# Side-chain swaps in a nanobody against EthD

The target is the ethyl tert-butyl ether degradation protein EthD from Mycobacteriales.

Target sequence: MSVHLIFCVKRLETISQEKFLDYWHNVHGPLVRERAEVLGILRYEQAHPVPGNPAGPIAQLRGAPDPFDGVASLWFESLEQFQAGGSTPEGRRAAGELLEDEKRFIDLEKSPLWLADDRVVV

Starting nanobody, numbered sequentially along the chain: QVQLVESGGGSVQAGGSLRLSCAASGKTPRAYVFGWFRQAPGKEREGVAALQPLLDIPYYADSVKGRFTVSLDNAKNTVYLQMNSLKPEDTALYYCAADVPAALRPLRPESYKYWGQGTQVTVSA

Predicted complex (target, then binder):
Amino acid sequence: MSVHLIFCVKRLETISQEKFLDYWHNVHGPLVRERAEVLGILRYEQAHPVPGNPAGPIAQLRGAPDPFDGVASLWFESLEQFQAGGSTPEGRRAAGELLEDEKRFIDLEKSPLWLADDRVVV
Amino acid sequence: QVQLVESGGGSVQAGGSLRLSCAASGKTPRAYVFGWFRQAPGKEREGVAALQPLLDIPYYADSVKGRFTVSLDNAKNTVYLQMNSLKPEDTALYYCAADVPAALRPLRPESYKYWGQGTQVTVSA
Repeated sequence: MSVHLIFCVKRLETISQEKFLDYWHNVHGPLVRERAEVLGILRYEQAHPVPGNPAGPIAQLRGAPDPFDGVASLWFESLEQFQAGGSTPEGRRAAGELLEDEKRFIDLEKSPLWLADDRVVV
Repeated sequence: QVQLVESGGGSVQAGGSLRLSCAASGKTPRAYVFGWFRQAPGKEREGVAALQPLLDIPYYADSVKGRFTVSLDNAKNTVYLQMNSLKPEDTALYYCAADVPAALRPLRPESYKYWGQGTQVTVSA
């Protein structure tokens, strides 16, 4: 079964949301695409906030904390493929390059990242 | 396809200043990294300064930090290199370069796809 890497992203405080979303999609996104095969990434999606925050009232009713600036989702064929991609010299270099780019626009200390097993309910 | 045209080179005495311009035309995505490079006689082309314009992130070689400033005028699609406190060692042919959005090493010439023809800077002692 595929595994799902979830990355909830908080931007650096010095970067506007507009500039963050633009860089993330148009600069960082292509970097991920170019490295997808080496890293074993089957699918990569960026969840961008809908303009105007139309879910804001729903979140307020729940007393929810501030949302992240975006969510990256990456899928791998298996846990083994996820681990294997990061273990080769080429994979380590690719992962390192992505991490270096992330440091330019992401507040990594506030951006949780974990592997998930998707469970379909609807 | 990007076309790059440098201007502003010339001769100046040590301690002087020059401002180089690089006008970009053609299809220039907003995510392009712009770079300034130089090549002195008998030396390899070396990175001087670069700018990632979406995040306004400048990069400088150690040899020019504090003396050179890179900037962009988005309205004119023109990148500038302000060179202050010039030294004879800064004498070189200066090139503007532009890359696709994914340049991770902005001061490395192999990162860049598009190049201008160069403009000469000569600094006399």

All structures and outcomes here are computed predictions, and none has been checked by experiment.

## CDR2 and the target's Y23

In the binder's CDR2, L54 rests on the target's D22 and Y23 and Y59 grazes its R104, while P101 in CDR3 has no steady contact. Is affinity predicted to rise or fall with L to M at position 54, Y to V at 59 and P to T at 101?

It is predicted to fall, so the starting design remains the current lead. The variant cannot be placed reliably on the target. Flexible methionine may fit less snugly, but any of the swaps could be responsible.

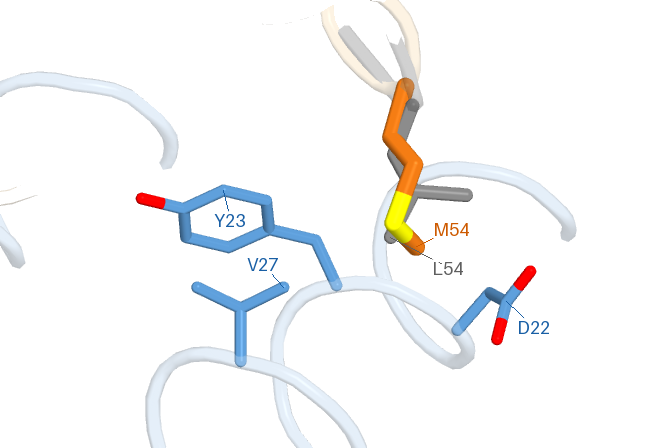
L to M at 54 near target D22, Y23 and V27, with the old side chain gray, the new one orange and target residues blue. Here and below, any dashes link polar atoms that lie close in one sampled model; the discussion ignores those that don't recur across predictions.

Next to L54, the binder's L55 lies against target I15, K19 and Y23. What would you predict for target engagement with L to G at position 54 and L to P at 55?

Probably much weaker engagement. No dependable binding arrangement emerges, plausibly because both leucines' hydrophobic surfaces are lost and the backbone's preferences change.

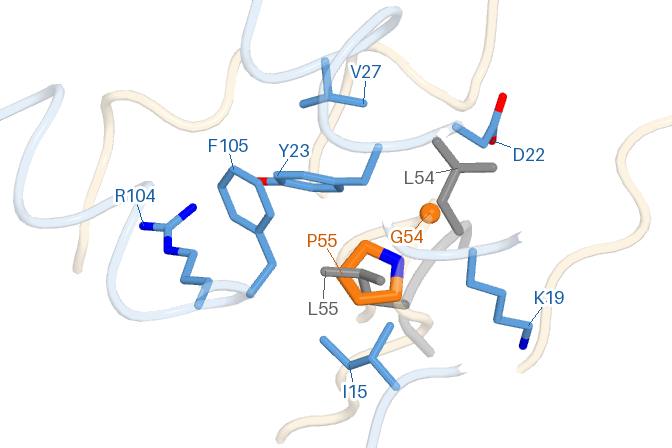
L to G at 54 and L to P at 55, with target I15, K19, D22 and Y23.

Might L to I at position 55, at that same contact, be expected to impair binding when paired with K to R at 113, a CDR3 site with no steady contact?

Yes, far poorer binding is expected. The modelled complex becomes uncertain, and the contacts do not explain why such conservative swaps cost so much.

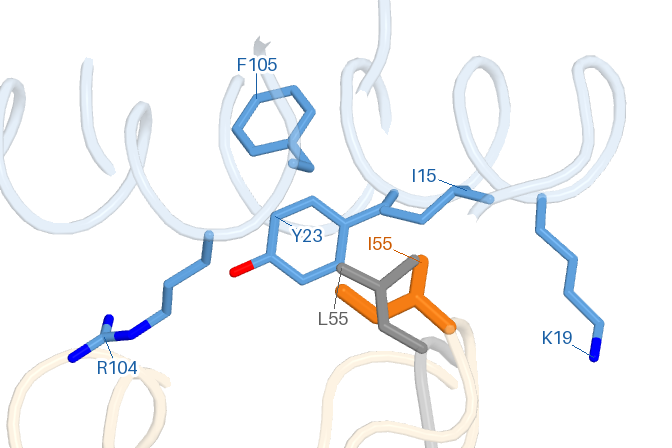
L to I at 55 beside target I15, K19 and Y23.

Does L to I at position 55 enhance predicted binding if paired instead with A to P at 102, another CDR3 residue without a steady partner?

No, it sharply reduces predicted binding, and the placement is again unreliable. Isoleucine branches closer to the backbone than leucine and may fit poorly in this version of the loop, though it is never tried alone.

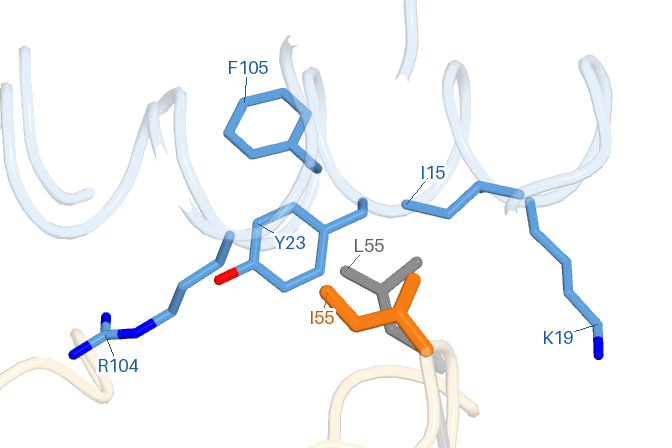
L to I at 55 with target I15, K19, Y23 and F105.

The binder's L54 sits on target D22 and Y23, and its A103 brushes target R104. Is affinity predicted to be gained or lost with L to I at position 54 and A to I at 103?

A gain is predicted, and this variant becomes the current lead. I54 keeps both partners, while I103 presses against target R104 and forms a backbone hydrogen bond to it. Binder A31 also reaches target V27. The added packing may help, though neither swap is isolated.

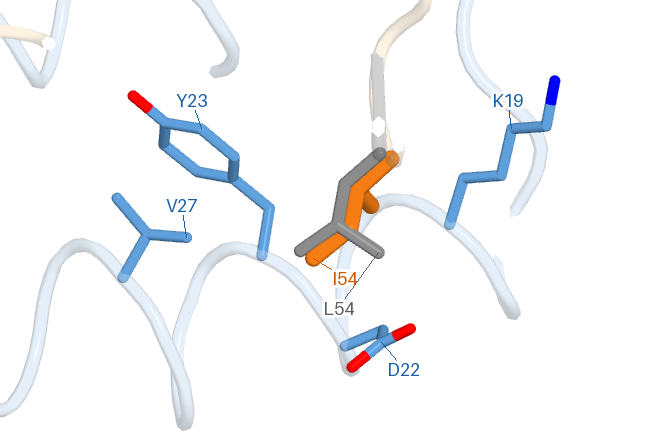
L to I at 54 beside target K19, D22, Y23 and V27.

Binder I54 and L55 together cover target I15, K19, D22 and Y23. How should engagement respond to I to P at position 54 and L to E at 55?

Probably with a steep drop. No convincing complex forms in the prediction. Although glutamate could pair with K19, a charge likely suits the nonpolar surfaces of I15 and Y23 poorly, and proline may distort the loop.

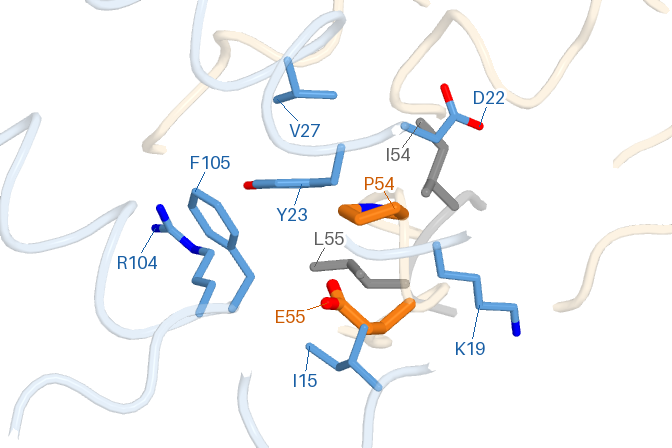
I to P at 54 and L to E at 55, laid onto the earlier design's pose near target I15, K19, D22 and Y23.

Binder A31 in CDR1 touches target V27, L55 meets I15, K19 and Y23, and I57 skims target R104. Would you expect poorer binding from A to V at position 31, L to I at 55 and I to L at 57?

No; it should bind better, and all three swaps enter the current lead. I55 keeps leucine's partners, and L57 and Y59 settle against target R104. Binder D56 gains a salt bridge to K19 and A102 reaches V27, while V31 and I103 lose their steady contacts. Isoleucine at 55 thus appears to depend on context, perhaps on having I54 or L57 nearby.

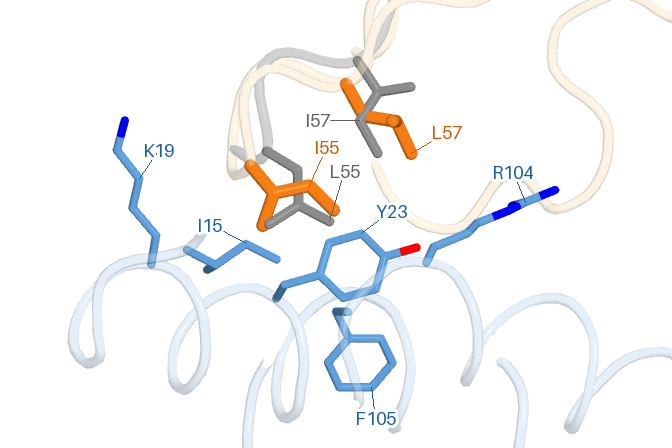
L to I at 55 and I to L at 57, with target I15, K19, Y23 and R104.

## CDR3 and CDR1 around the target's V27

Binder V100 has no steady contact, and P101 only grazes target V27. Do V to T at position 100 and P to V at 101 enhance modelled binding?

No, they reduce it. Neither new residue holds a contact, so the cause may be internal, such as losing proline's restraint on CDR3.

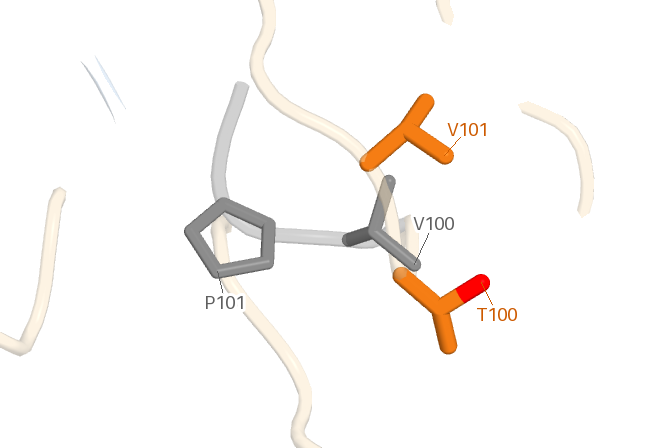
V to T at 100 and P to V at 101, with the old binder laid onto the new pose.

Binder I103 now touches target R104 as lightly as P101 touches V27. Does predicted affinity go up or down with P to V at position 101 and I to A at 103?

It goes down. V101 has no steady partner and A103 still skims target R104, although binder Y32 gains contact with V27. Proline's removal is again a plausible, unproven cause.

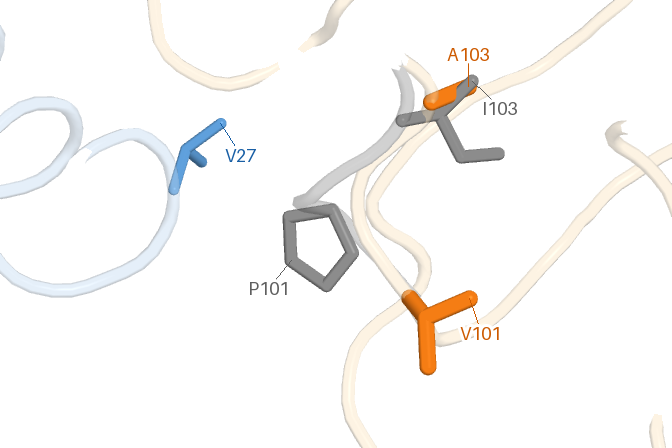
P to V at 101 and I to A at 103, with target V27.

Neither Y32 nor K113 of the current lead steadily touches the target. What do you predict for engagement with Y to L at position 32 and K to R at 113?

Probably stronger engagement, and both swaps are carried forward. Neither new residue makes a steady contact, so any benefit is presumably indirect. R113 also appeared in a much weaker variant, which cautions against crediting it alone.

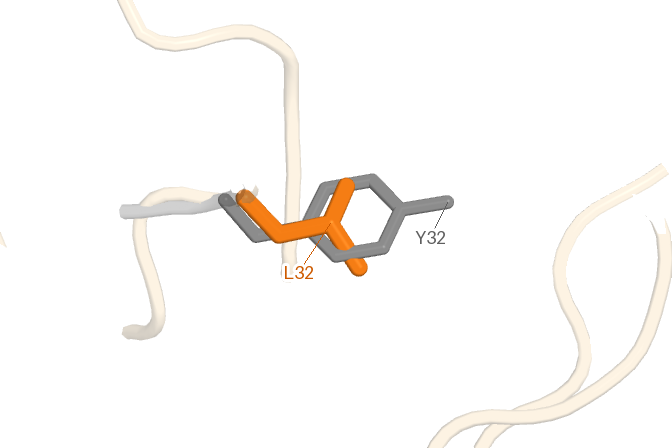
Y to L at 32, with no target residue close enough to draw.

Binder V33 and P106 likewise lack steady contacts. Might V to A at position 33 and P to G at 106 be expected to weaken binding?

Yes, much poorer binding is expected, with no trustworthy placement. A smaller side chain at CDR1's base and a flexible glycine in CDR3 may leave the loops poorly supported.

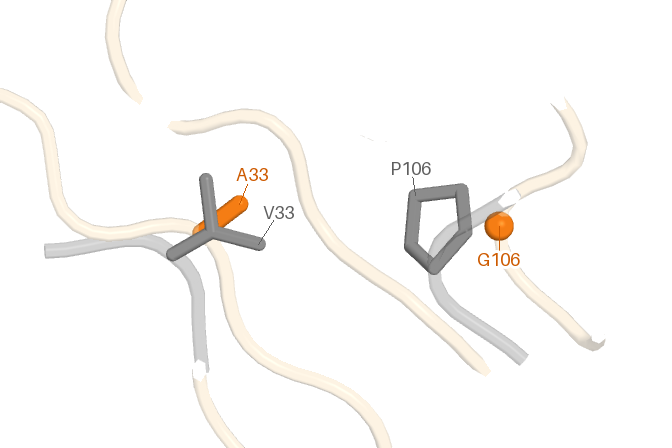
V to A at 33 and P to G at 106, with no target residue close enough to draw.

## Across the three binding loops

Binder L104 lies on target L31 and E97, and its backbone hydrogen-bonds to target R104. Binder L57 also rests on that arginine, and I55 on I15, K19 and Y23. Is predicted binding enhanced by I to L at position 55, L to H at 57 and L to V at 104?

No, it is greatly reduced, and the complex becomes uncertain. Since earlier leads accommodated L55, the likelier culprits are the more polar histidine and a valine that may fall short of target L31.

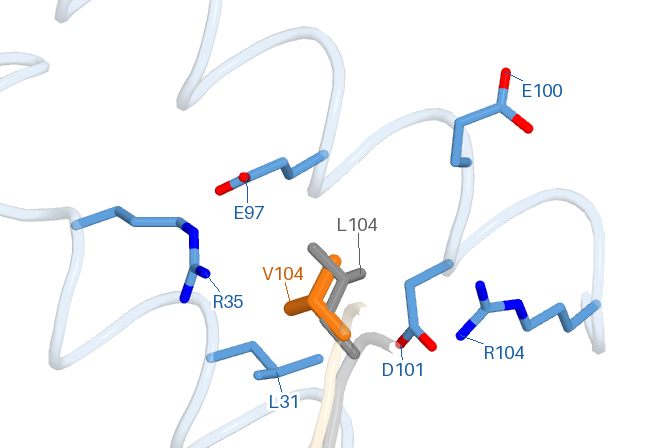
L to V at 104 near target L31, E97 and R104.

Binder P29 in CDR1 and R108 in CDR3 have no steady partners. Should P to V at position 29 and R to L at 108 gain or lose affinity?

A large loss is predicted. The new residues still make no steady contact, but binder I54 gains target K19, and A102 trades target P30 for L31. These shifts may reflect altered loop shapes, but they hardly explain so large a drop.

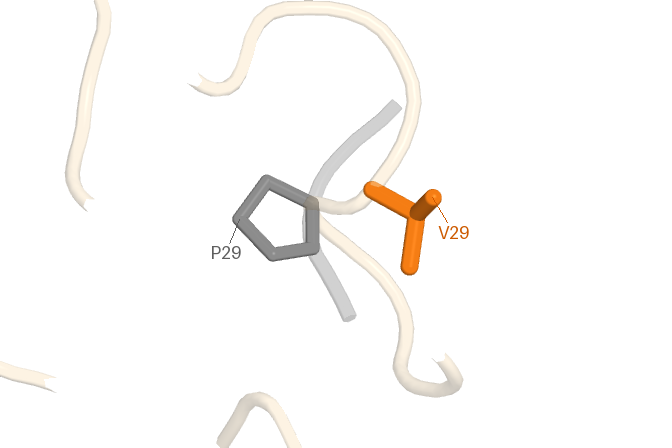
P to V at 29, with no target residue close enough to draw.

In the current lead, I54 contacts target D22 and Y23, and P101 now rests on V27. How would you expect engagement to change with I to Y at position 54 and P to Y at 101?

It probably becomes far weaker. No reliable arrangement is found, perhaps because the aromatic rings crowd sites that suit compact side chains.

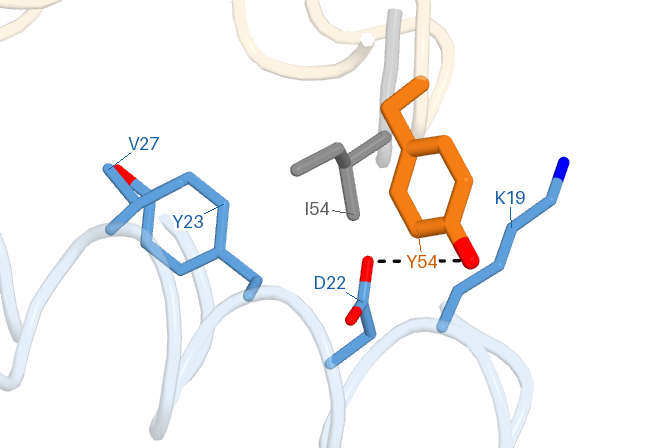
I to Y at 54 beside target K19, D22, Y23 and V27.

Binder L57 leans on target R104, and binder R105 forms salt bridges with E97 and E100. Might L to N at position 57 and R to P at 105 be expected to bind more poorly?

Yes, far poorer binding is expected, and the binder's placement is unclear. Proline cannot pair with the glutamates, and asparagine offers less nonpolar surface, so both may contribute.

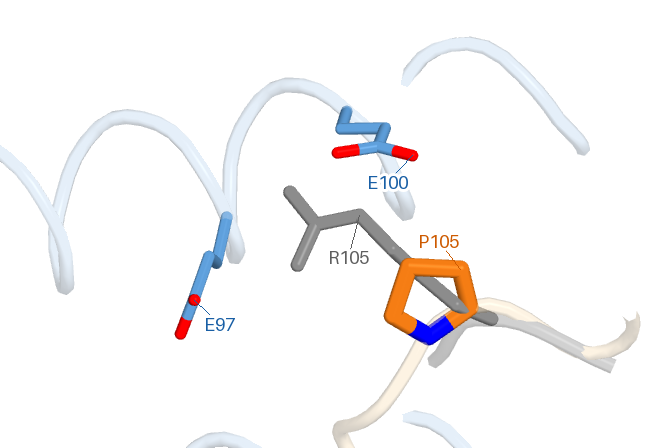
R to P at 105, laid onto the earlier design's pose near target E97 and E100.

## The interface as a whole

The best design overall carries V31, L32, I54, I55, L57, I103 and R113. It is predicted to bind far better than the start, with a confidently modelled interface.

Final sequence: QVQLVESGGGSVQAGGSLRLSCAASGKTPRVLVFGWFRQAPGKEREGVAALQPIIDLPYYADSVKGRFTVSLDNAKNTVYLQMNSLKPEDTALYYCAADVPAILRPLRPESYRYWGQGTQVTVSA

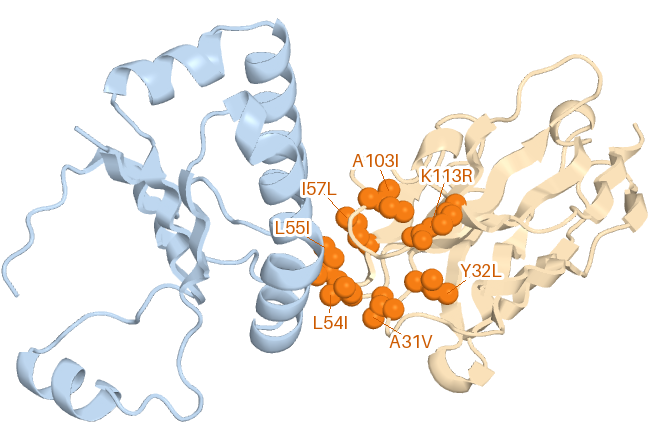
The final complex, with the target pale blue, the binder pale orange and side chains that differ from the start as orange spheres.

The predictions favor branched aliphatic side chains at binder positions 54 and 55, covering target Y23 and its neighbors, with Q52 alongside. They favor L57 and Y59 against target R104, which also hydrogen-bonds with Y59 and the backbone of binder L104. In CDR3, compact P101 and A102 suit target V27, with A102 also meeting P30, and L104 suits target L31 and E97. Complementary charges complete the modelled interface: binder R30 with D22, D56 with K19, and R105 with E97 and E100.

The predictions disfavor variants with glycine, proline, methionine or tyrosine at 54, proline or glutamate at 55, polar residues at 57, valine at 104 or proline at 105. They also favor keeping the binder's prolines at 29, 101 and 106. Because every variant combines swaps, these preferences for individual positions remain inferences.